A nanobody against a Curtobacterium DUF86 protein

The nanobody covered a helical surface of a DUF86 domain-containing protein from Curtobacterium, where leucines and other nonpolar side chains lay beside a pair of glutamates. Every structure and binding outcome here was computed from models, and none was measured.

Target, possibly one domain of the protein: MTPPPRFTPRQRVDRDSADSADRWPSLQASFLDLLAECSQIVEHGRVEFDATRSLTYRAAEAVIIHFDDLLGRLPADREARLPSDLSLVSVRKTRNILSHDYRQARKEIIWEAIEHRVPAVILALVD

Starting nanobody: QVQLVESGGGLVQAGGSLRLSCAASGRTFFIYRMGWFRQAPGKERDIVAAISLDGSNTYYADSVKGRFTISRDNAKNTVYLQMNSLKPEDTAVYYCNAESVLRRGGEKYDSWGQGTQVTVSS

Backbone model:
């Protein structure tokens, strides 16, 4: 069984054109879950994050990937809530950290993102 | 910035019990380490107990270990201090403290409640 082609008229089955505002509570809950993950990573501390085969380092990478996915789903009216210094274009570049070749610079940038950049965006969206 | 309001203080006889509560504003309570501090007249404010973000780790000053229990309920934005076997030396103003583990606006910061008086008579 495969999914139907994209042009199949499934308006009433898979999507709902009336309720984009209804999707914000679910998206907001997902952002709050990521904020909680950021907090837990930071509370576990930098020593654990820097360790070989660190589980919190892997969690941080996953947070960044998931954060970018959630940003891609952000409605325009919610994007407008971001302060001017946190433009969506600039914030979406956070994912580029994961392709950085120099391991120690990558860890520093990911830690800063988890401790500050990602939380700052989420707090601006959910406050 | 989180706002904190303590309650549950009062006058109690030695050997008695009290439960302090601290209600926090906002929907991001879970990003804060919570603590209880106390200050007797003429003394510095000292830590009494602290609790991690999810409640899994706690700290107690030696003077209160075994008698006091800190807990938190993140669904209710509340931290508690159960105080048992109270002694006259526990008499102080008790303050709730919230410390963010994340930076907001570039800095970490903490917030304090206004305090609640606990008086233990002999």
């Amino acid at each position: 069984m495969t999914p139907p082609p994209r042009f199949t008229p499934r308006q009433r089955v898979d999507r709902d054109s009336a309720d984009s505002a209804d999707r914000w509570p679910s998206l907001q809950a997902s952002f709050l879950d990521l904020l909680a993950e950021c907090s837990q990573i930071v509370e576990h501390g930098r020593v654990e994050f820097d360790a070989t085969r660190s589980l919190t380092y892997r969690a941080a990478e996953a947070v960044i990937i998931h954060f970018d996915d959630l940003l891609g789903r952000l409605p325009a009216d919610r994007e407008a809530r971001l302060p001017s210094d946190l433009s969506l274009v600039s914030v979406r570049k956070t994912r580029n950290i994961l392709s950085h070749d120099y391991r120690q610079a990558r860890k520093e940038i990911i830690w800063e993102a988890i401790e500050h950049r990602v939380p700052a965006v989420i707090l601006a969206l959910v406050d | 910035q989180v706002q904190l309001v303590e309650s549950g203080g009062g006058l109690v006889q030695a050997g008695g019990s009290l439960r302090l509560s601290c209600a926090a504003s906002g929907r991001t309570f879970f990003i804060y380490r919570m603590g209880w501090f106390r200050q007797a007249p003429g003394k510095e404010r000292d830590i009494v107990a602290a609790i991690s973000l999810d409640g899994s780790n706690t700290y107690y000053a030696d003077s209160v270990k075994g008698r006091f229990t800190i807990s938190r309920d993140n669904a209710k934005n509340t931290v508690y201090l159960q105080m048992n076997s109270l002694k006259p030396e526990d008499t102080a103003v008790y303050y709730c403290n919230a410390e963010s583990v994340l930076r907001r606006g570039g800095e970490k910061y903490d917030s304090w409640g206004q305090g609640t008086q606990v008086t233990v008579s002999s």

Numbering runs sequentially along each chain and follows no antibody scheme. Substitutions were always in the nanobody, and the starting sequence served as the first lead.

1. L53T changed a CDR2 leucine that lay against the target's S39 and E43, with a backbone hydrogen bond to E43. The predicted effect on binding was unfavorable. The nanobody took a different pose, with T53 touching the target's L123 and hydrogen bonding to D127. Losing leucine's bulk may have loosened the original placement.

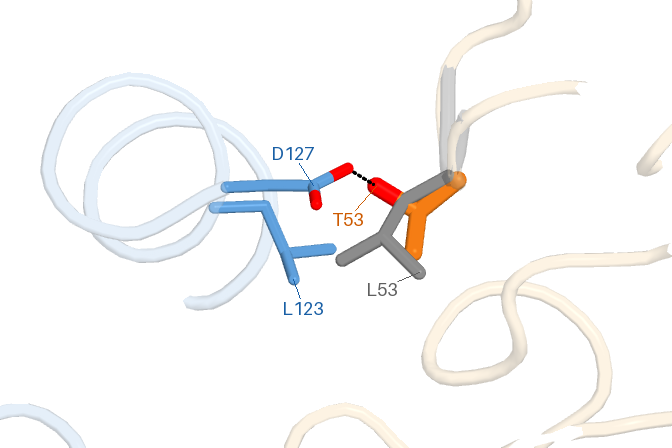
L53T near the target's L123 and D127, with the old binder laid onto the new pose, the old side chain gray, the new one orange and target residues blue. In every panel, a dashed line is a polar contact in that particular model; the text follows the consensus of the predictions, so the two can differ.

2. L102R replaced a CDR3 leucine nestled among the target's C38, S39, V42, E115 and P119. If I had to sum up the prediction, it would be much worse. No reliable pose emerged. This largely nonpolar site probably could not accommodate a long, charged side chain, even with E115 nearby.

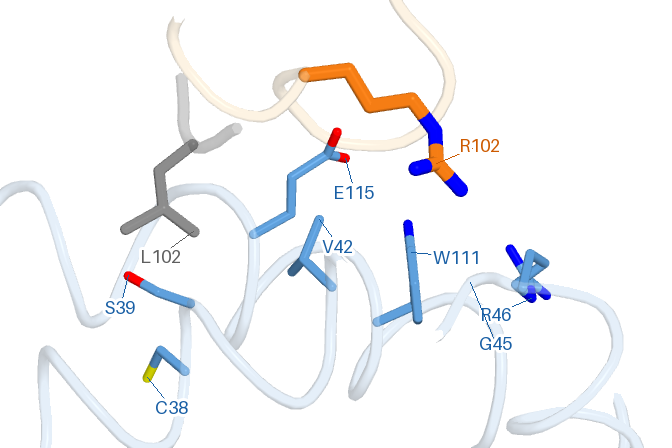
L102R laid onto the earlier pose, with the target's C38, S39, V42 and E115.

3. S52Y and L102I changed a CDR2 serine that grazed the target's E43, along with that same leucine. According to the prediction, the pair made the nanobody worse at holding the target. Y52 rested against E43, but I102 kept only P119. I suspect isoleucine's early branching fitted the site poorly, although the tyrosine may have contributed.

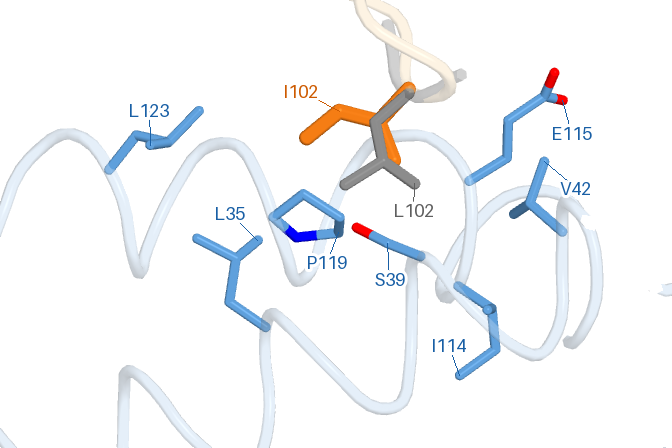
L102I with the target's S39, V42, E115 and P119.

4. F30Y added a hydroxyl to the CDR1 ring that sat on the target's L32, L35 and A36. For predicted binding, this was strongly unfavorable, and the model could not place the nanobody with confidence. A polar group was probably costly on so greasy a patch.

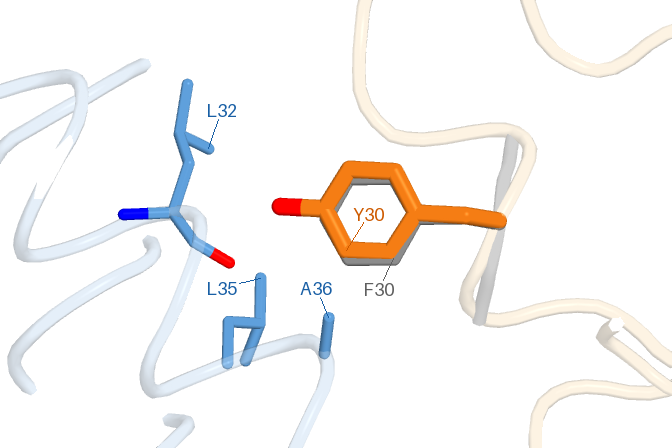
F30Y laid onto the earlier pose, with the target's L32, L35 and A36.

5. L53I and R103I altered the leucine beside the target's S39 and E43 and a CDR3 arginine that touched H116 and held E115 by a salt bridge and a backbone hydrogen bond. In a word, the prediction was worse. I53 kept the leucine's contacts and added Q40, while I103 kept all but the salt bridge. The nanobody's D54 also came close to the like-charged E43. Either electrostatic change could have explained the decline.

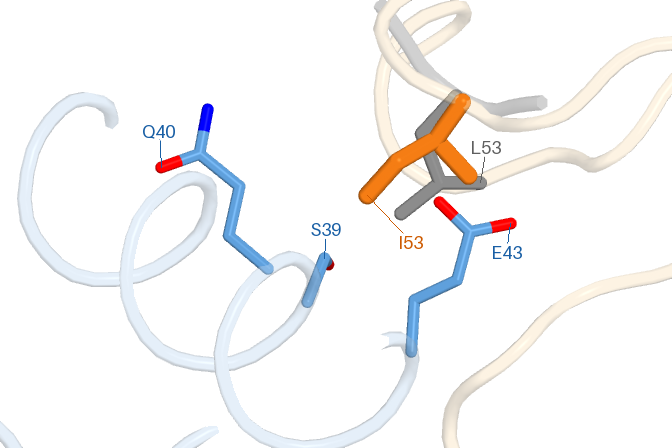
L53I with the target's S39, Q40 and E43.

6. F30I and K108T removed the ring over the target's L32, L35 and A36 and a CDR3 lysine paired with E115. The design was predicted to be far worse at holding the target, and it had no dependable pose. It gave up both a broad nonpolar face and a charge pair, and their costs could not be separated.

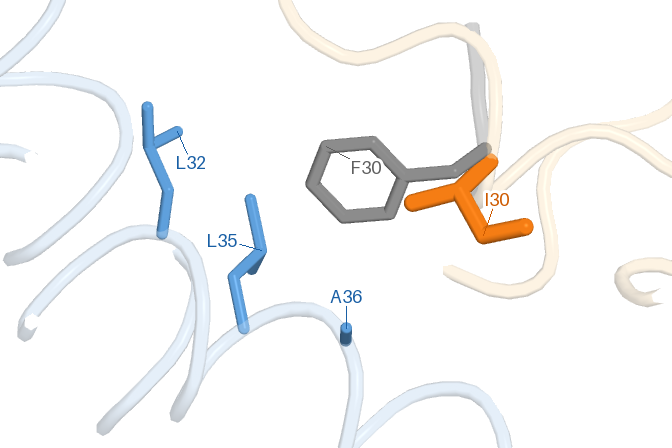
F30I laid onto the earlier pose, with the target's L32, L35 and A36.

7. V101R replaced a CDR3 valine that touched the target's S39. The predicted effect on binding was favorable, and this design became the current lead. R101 lay along V42 and formed a salt bridge with E43, so its length and charge likely both suited that spot. Elsewhere, the nanobody's R27 settled against Q28, Y109 met L123, and the G105 backbone bonded to H116. L53 lost its hydrogen bond to E43, and R103 its contact with H116.

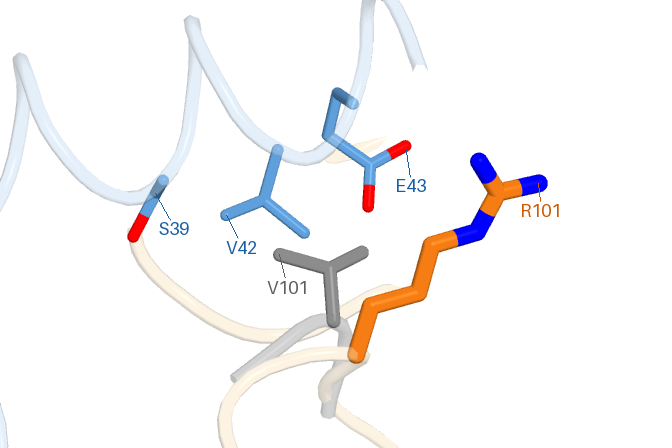
V101R with the target's S39, V42 and E43.

8. R33K and R104P were made on that lead, where R33 in CDR1 only brushed the target's E43, and R104 in CDR3 paired with D85 and touched L86. Summed up in a word, the prediction was better, and the current lead now carried both alongside V101R. K33 made no lasting contact. P104 lay against the target's P119, A120 and L123, and its backbone bonded to H116 as G105's bond disappeared. The nanobody's L102 also picked up contact with S39. Proline plausibly stiffened the loop and covered nonpolar surface, though neither substitution was tested alone.

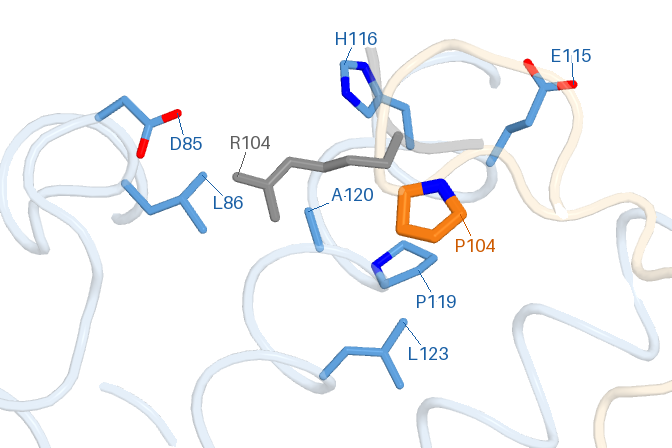
R104P with the target's D85, L86, H116, P119, A120 and L123.

9. T28Y and L53T changed a CDR1 threonine resting on the target's L35 and L123, and the leucine that now touched only E43. According to the prediction, the nanobody held the target about as well as before, so the current lead stayed. Y28 contacted L32, L123 and V126, T53 hydrogen bonded to E43, and the nanobody's I31 gained a backbone bond to S39. These gains may have been offset as R27 left Q28 and L32, and R101 stopped lying against E43.

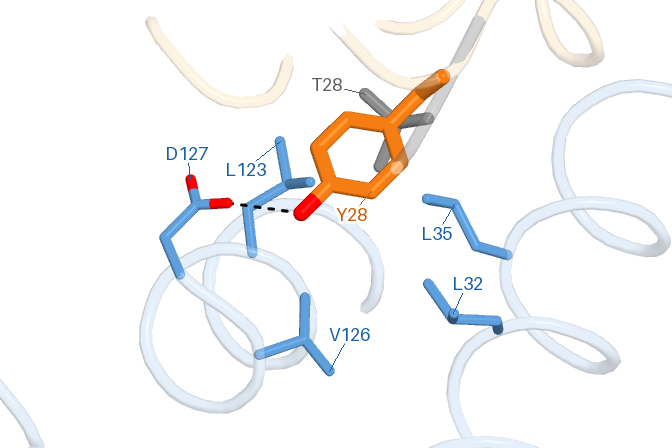
T28Y with the target's L32, L35, L123 and V126.

10. R27E reversed the charge of a CDR1 arginine lying along the target's Q28 and L32. The computed effect on binding was very unfavorable, with no trustworthy pose. Glutamate's shorter chain may have covered that surface poorly, but these uncharged partners did not readily explain so large a loss.

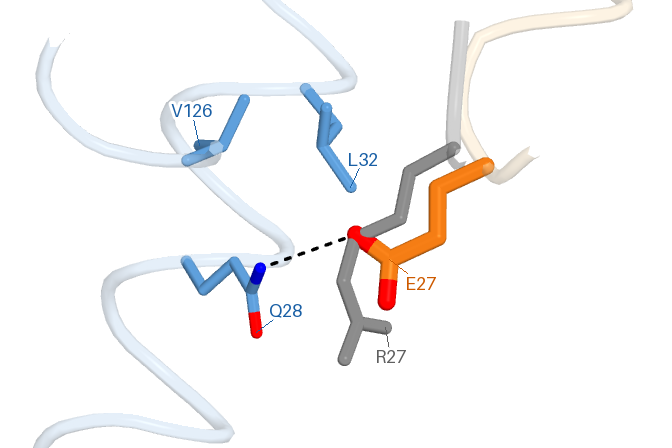
R27E with the target's Q28, L32 and V126.

11. F30Y and P104R changed the ring on the target's L32, L35 and A36, and the proline that bonded to H116 and covered P119, A120 and L123. My summary of the prediction would be far worse. Y30 hydrogen bonded to the L32 backbone and kept L32 and A36, but lost L35. R104 turned back to D85, G105 regained its bond to H116, and L102 lost S39. The polar gains apparently did not repay the nonpolar losses, and both substitutions may have contributed.

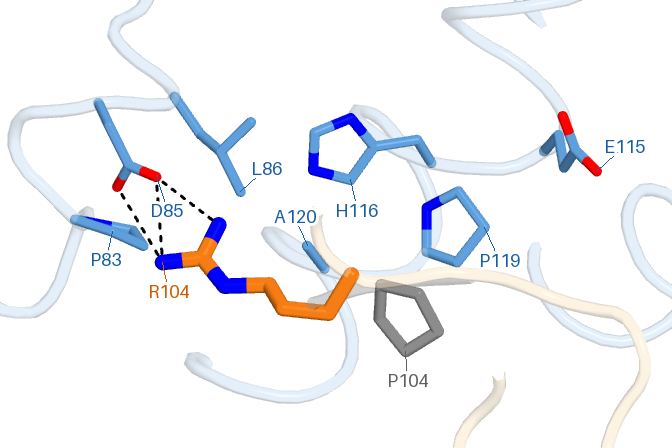
P104R with the target's D85, L86, H116, P119 and A120.

12. T28R replaced the threonine beside the target's L35 and L123. The prediction had the nanobody holding the target much less well, and its placement was uncertain. Tyrosine had been accommodated here alongside L53T, so charge among the leucines seemed a likelier problem than size.

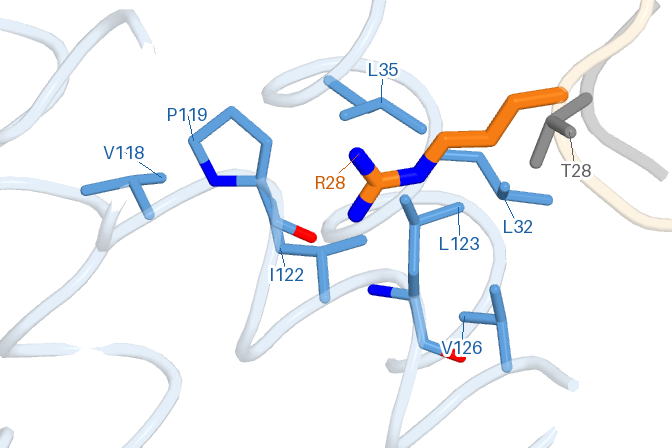
T28R laid onto the earlier pose, with the target's L32, L35, L123 and V126.

13. R103L and P104D replaced the arginine paired with the target's E115 and the proline over P119, A120 and L123. Together they were highly unfavorable for predicted binding, and no convincing pose was found. Removing a positive charge near E115 while putting a negative one on nonpolar surface could have hurt in both places.

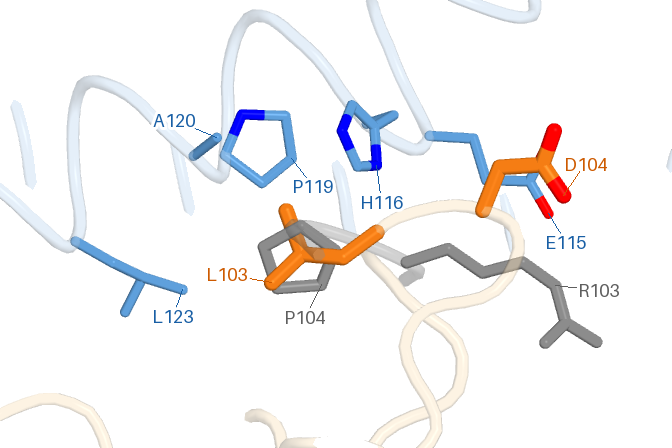
R103L and P104D with the target's E115, H116, P119, A120 and L123.

14. L53A trimmed the leucine touching the target's E43. If I had to give the prediction one word, it would be worse. A53 had no persistent contact with the target, presumably because a methyl group could not reach the glutamate.

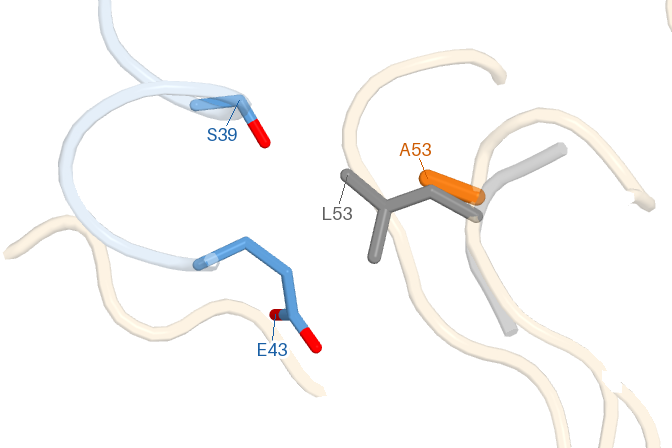
L53A with the target's S39 and E43.

15. T28N and P104R changed the threonine on the target's L35 and L123 and the proline on P119, A120 and L123. According to the prediction, they left the nanobody far worse at holding the target, without a well-defined pose. Both put more polar groups near L123, a plausible cause, though I could not assign it to either alone.

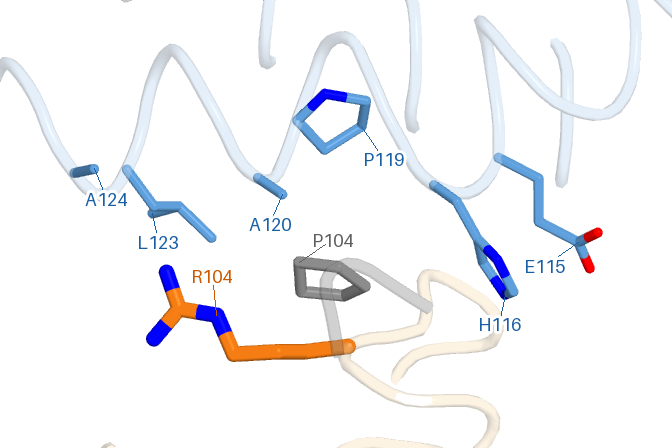
P104R with the target's H116, P119, A120 and L123.

The best design overall was design 8, carrying R33K, V101R and R104P. It was predicted to bind far better than the start, with moderate confidence in the modelled interface.

Final nanobody: QVQLVESGGGLVQAGGSLRLSCAASGRTFFIYKMGWFRQAPGKERDIVAAISLDGSNTYYADSVKGRFTISRDNAKNTVYLQMNSLKPEDTAVYYCNAESRLRPGGEKYDSWGQGTQVTVSS

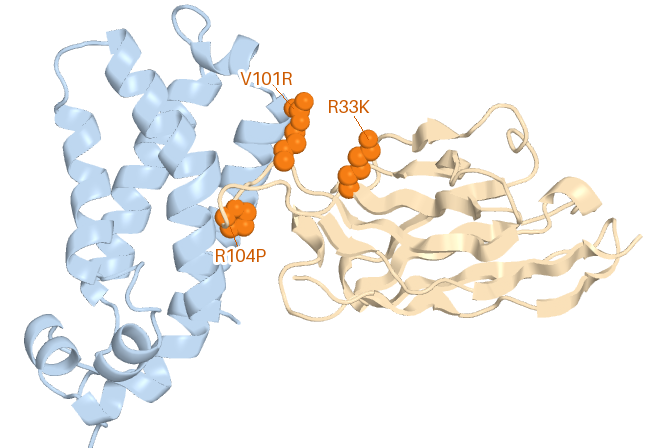
The final complex, with the target pale blue, the nanobody pale orange and the side chains that differ from the start as orange spheres.

The predictions favored close nonpolar coverage of the target's helices, with arginines beside its glutamates. In CDR3, that meant leucine at 102 among C38, S39, V42, E115 and P119, with R101 reaching V42 and E43 and R103 pairing with E115. Proline at 104, introduced with R33K, covered P119, A120 and L123, and Y109 also met L123. In CDR1, the models favored phenylalanine at 30 over L32, L35 and A36, arginine at 27 along Q28 and L32, and threonine or possibly tyrosine at 28, while I31 lay on L35 and S39. Position 53 appeared to need enough side chain to reach E43, with leucine the safest choice.

The predictions argued against arginine at 28 or 102, glutamate at 27, a hydroxyl on the ring at 30 and alanine at 53. Designs that gave up R103 or P104 also fared worse in the models, although each carried another substitution as well.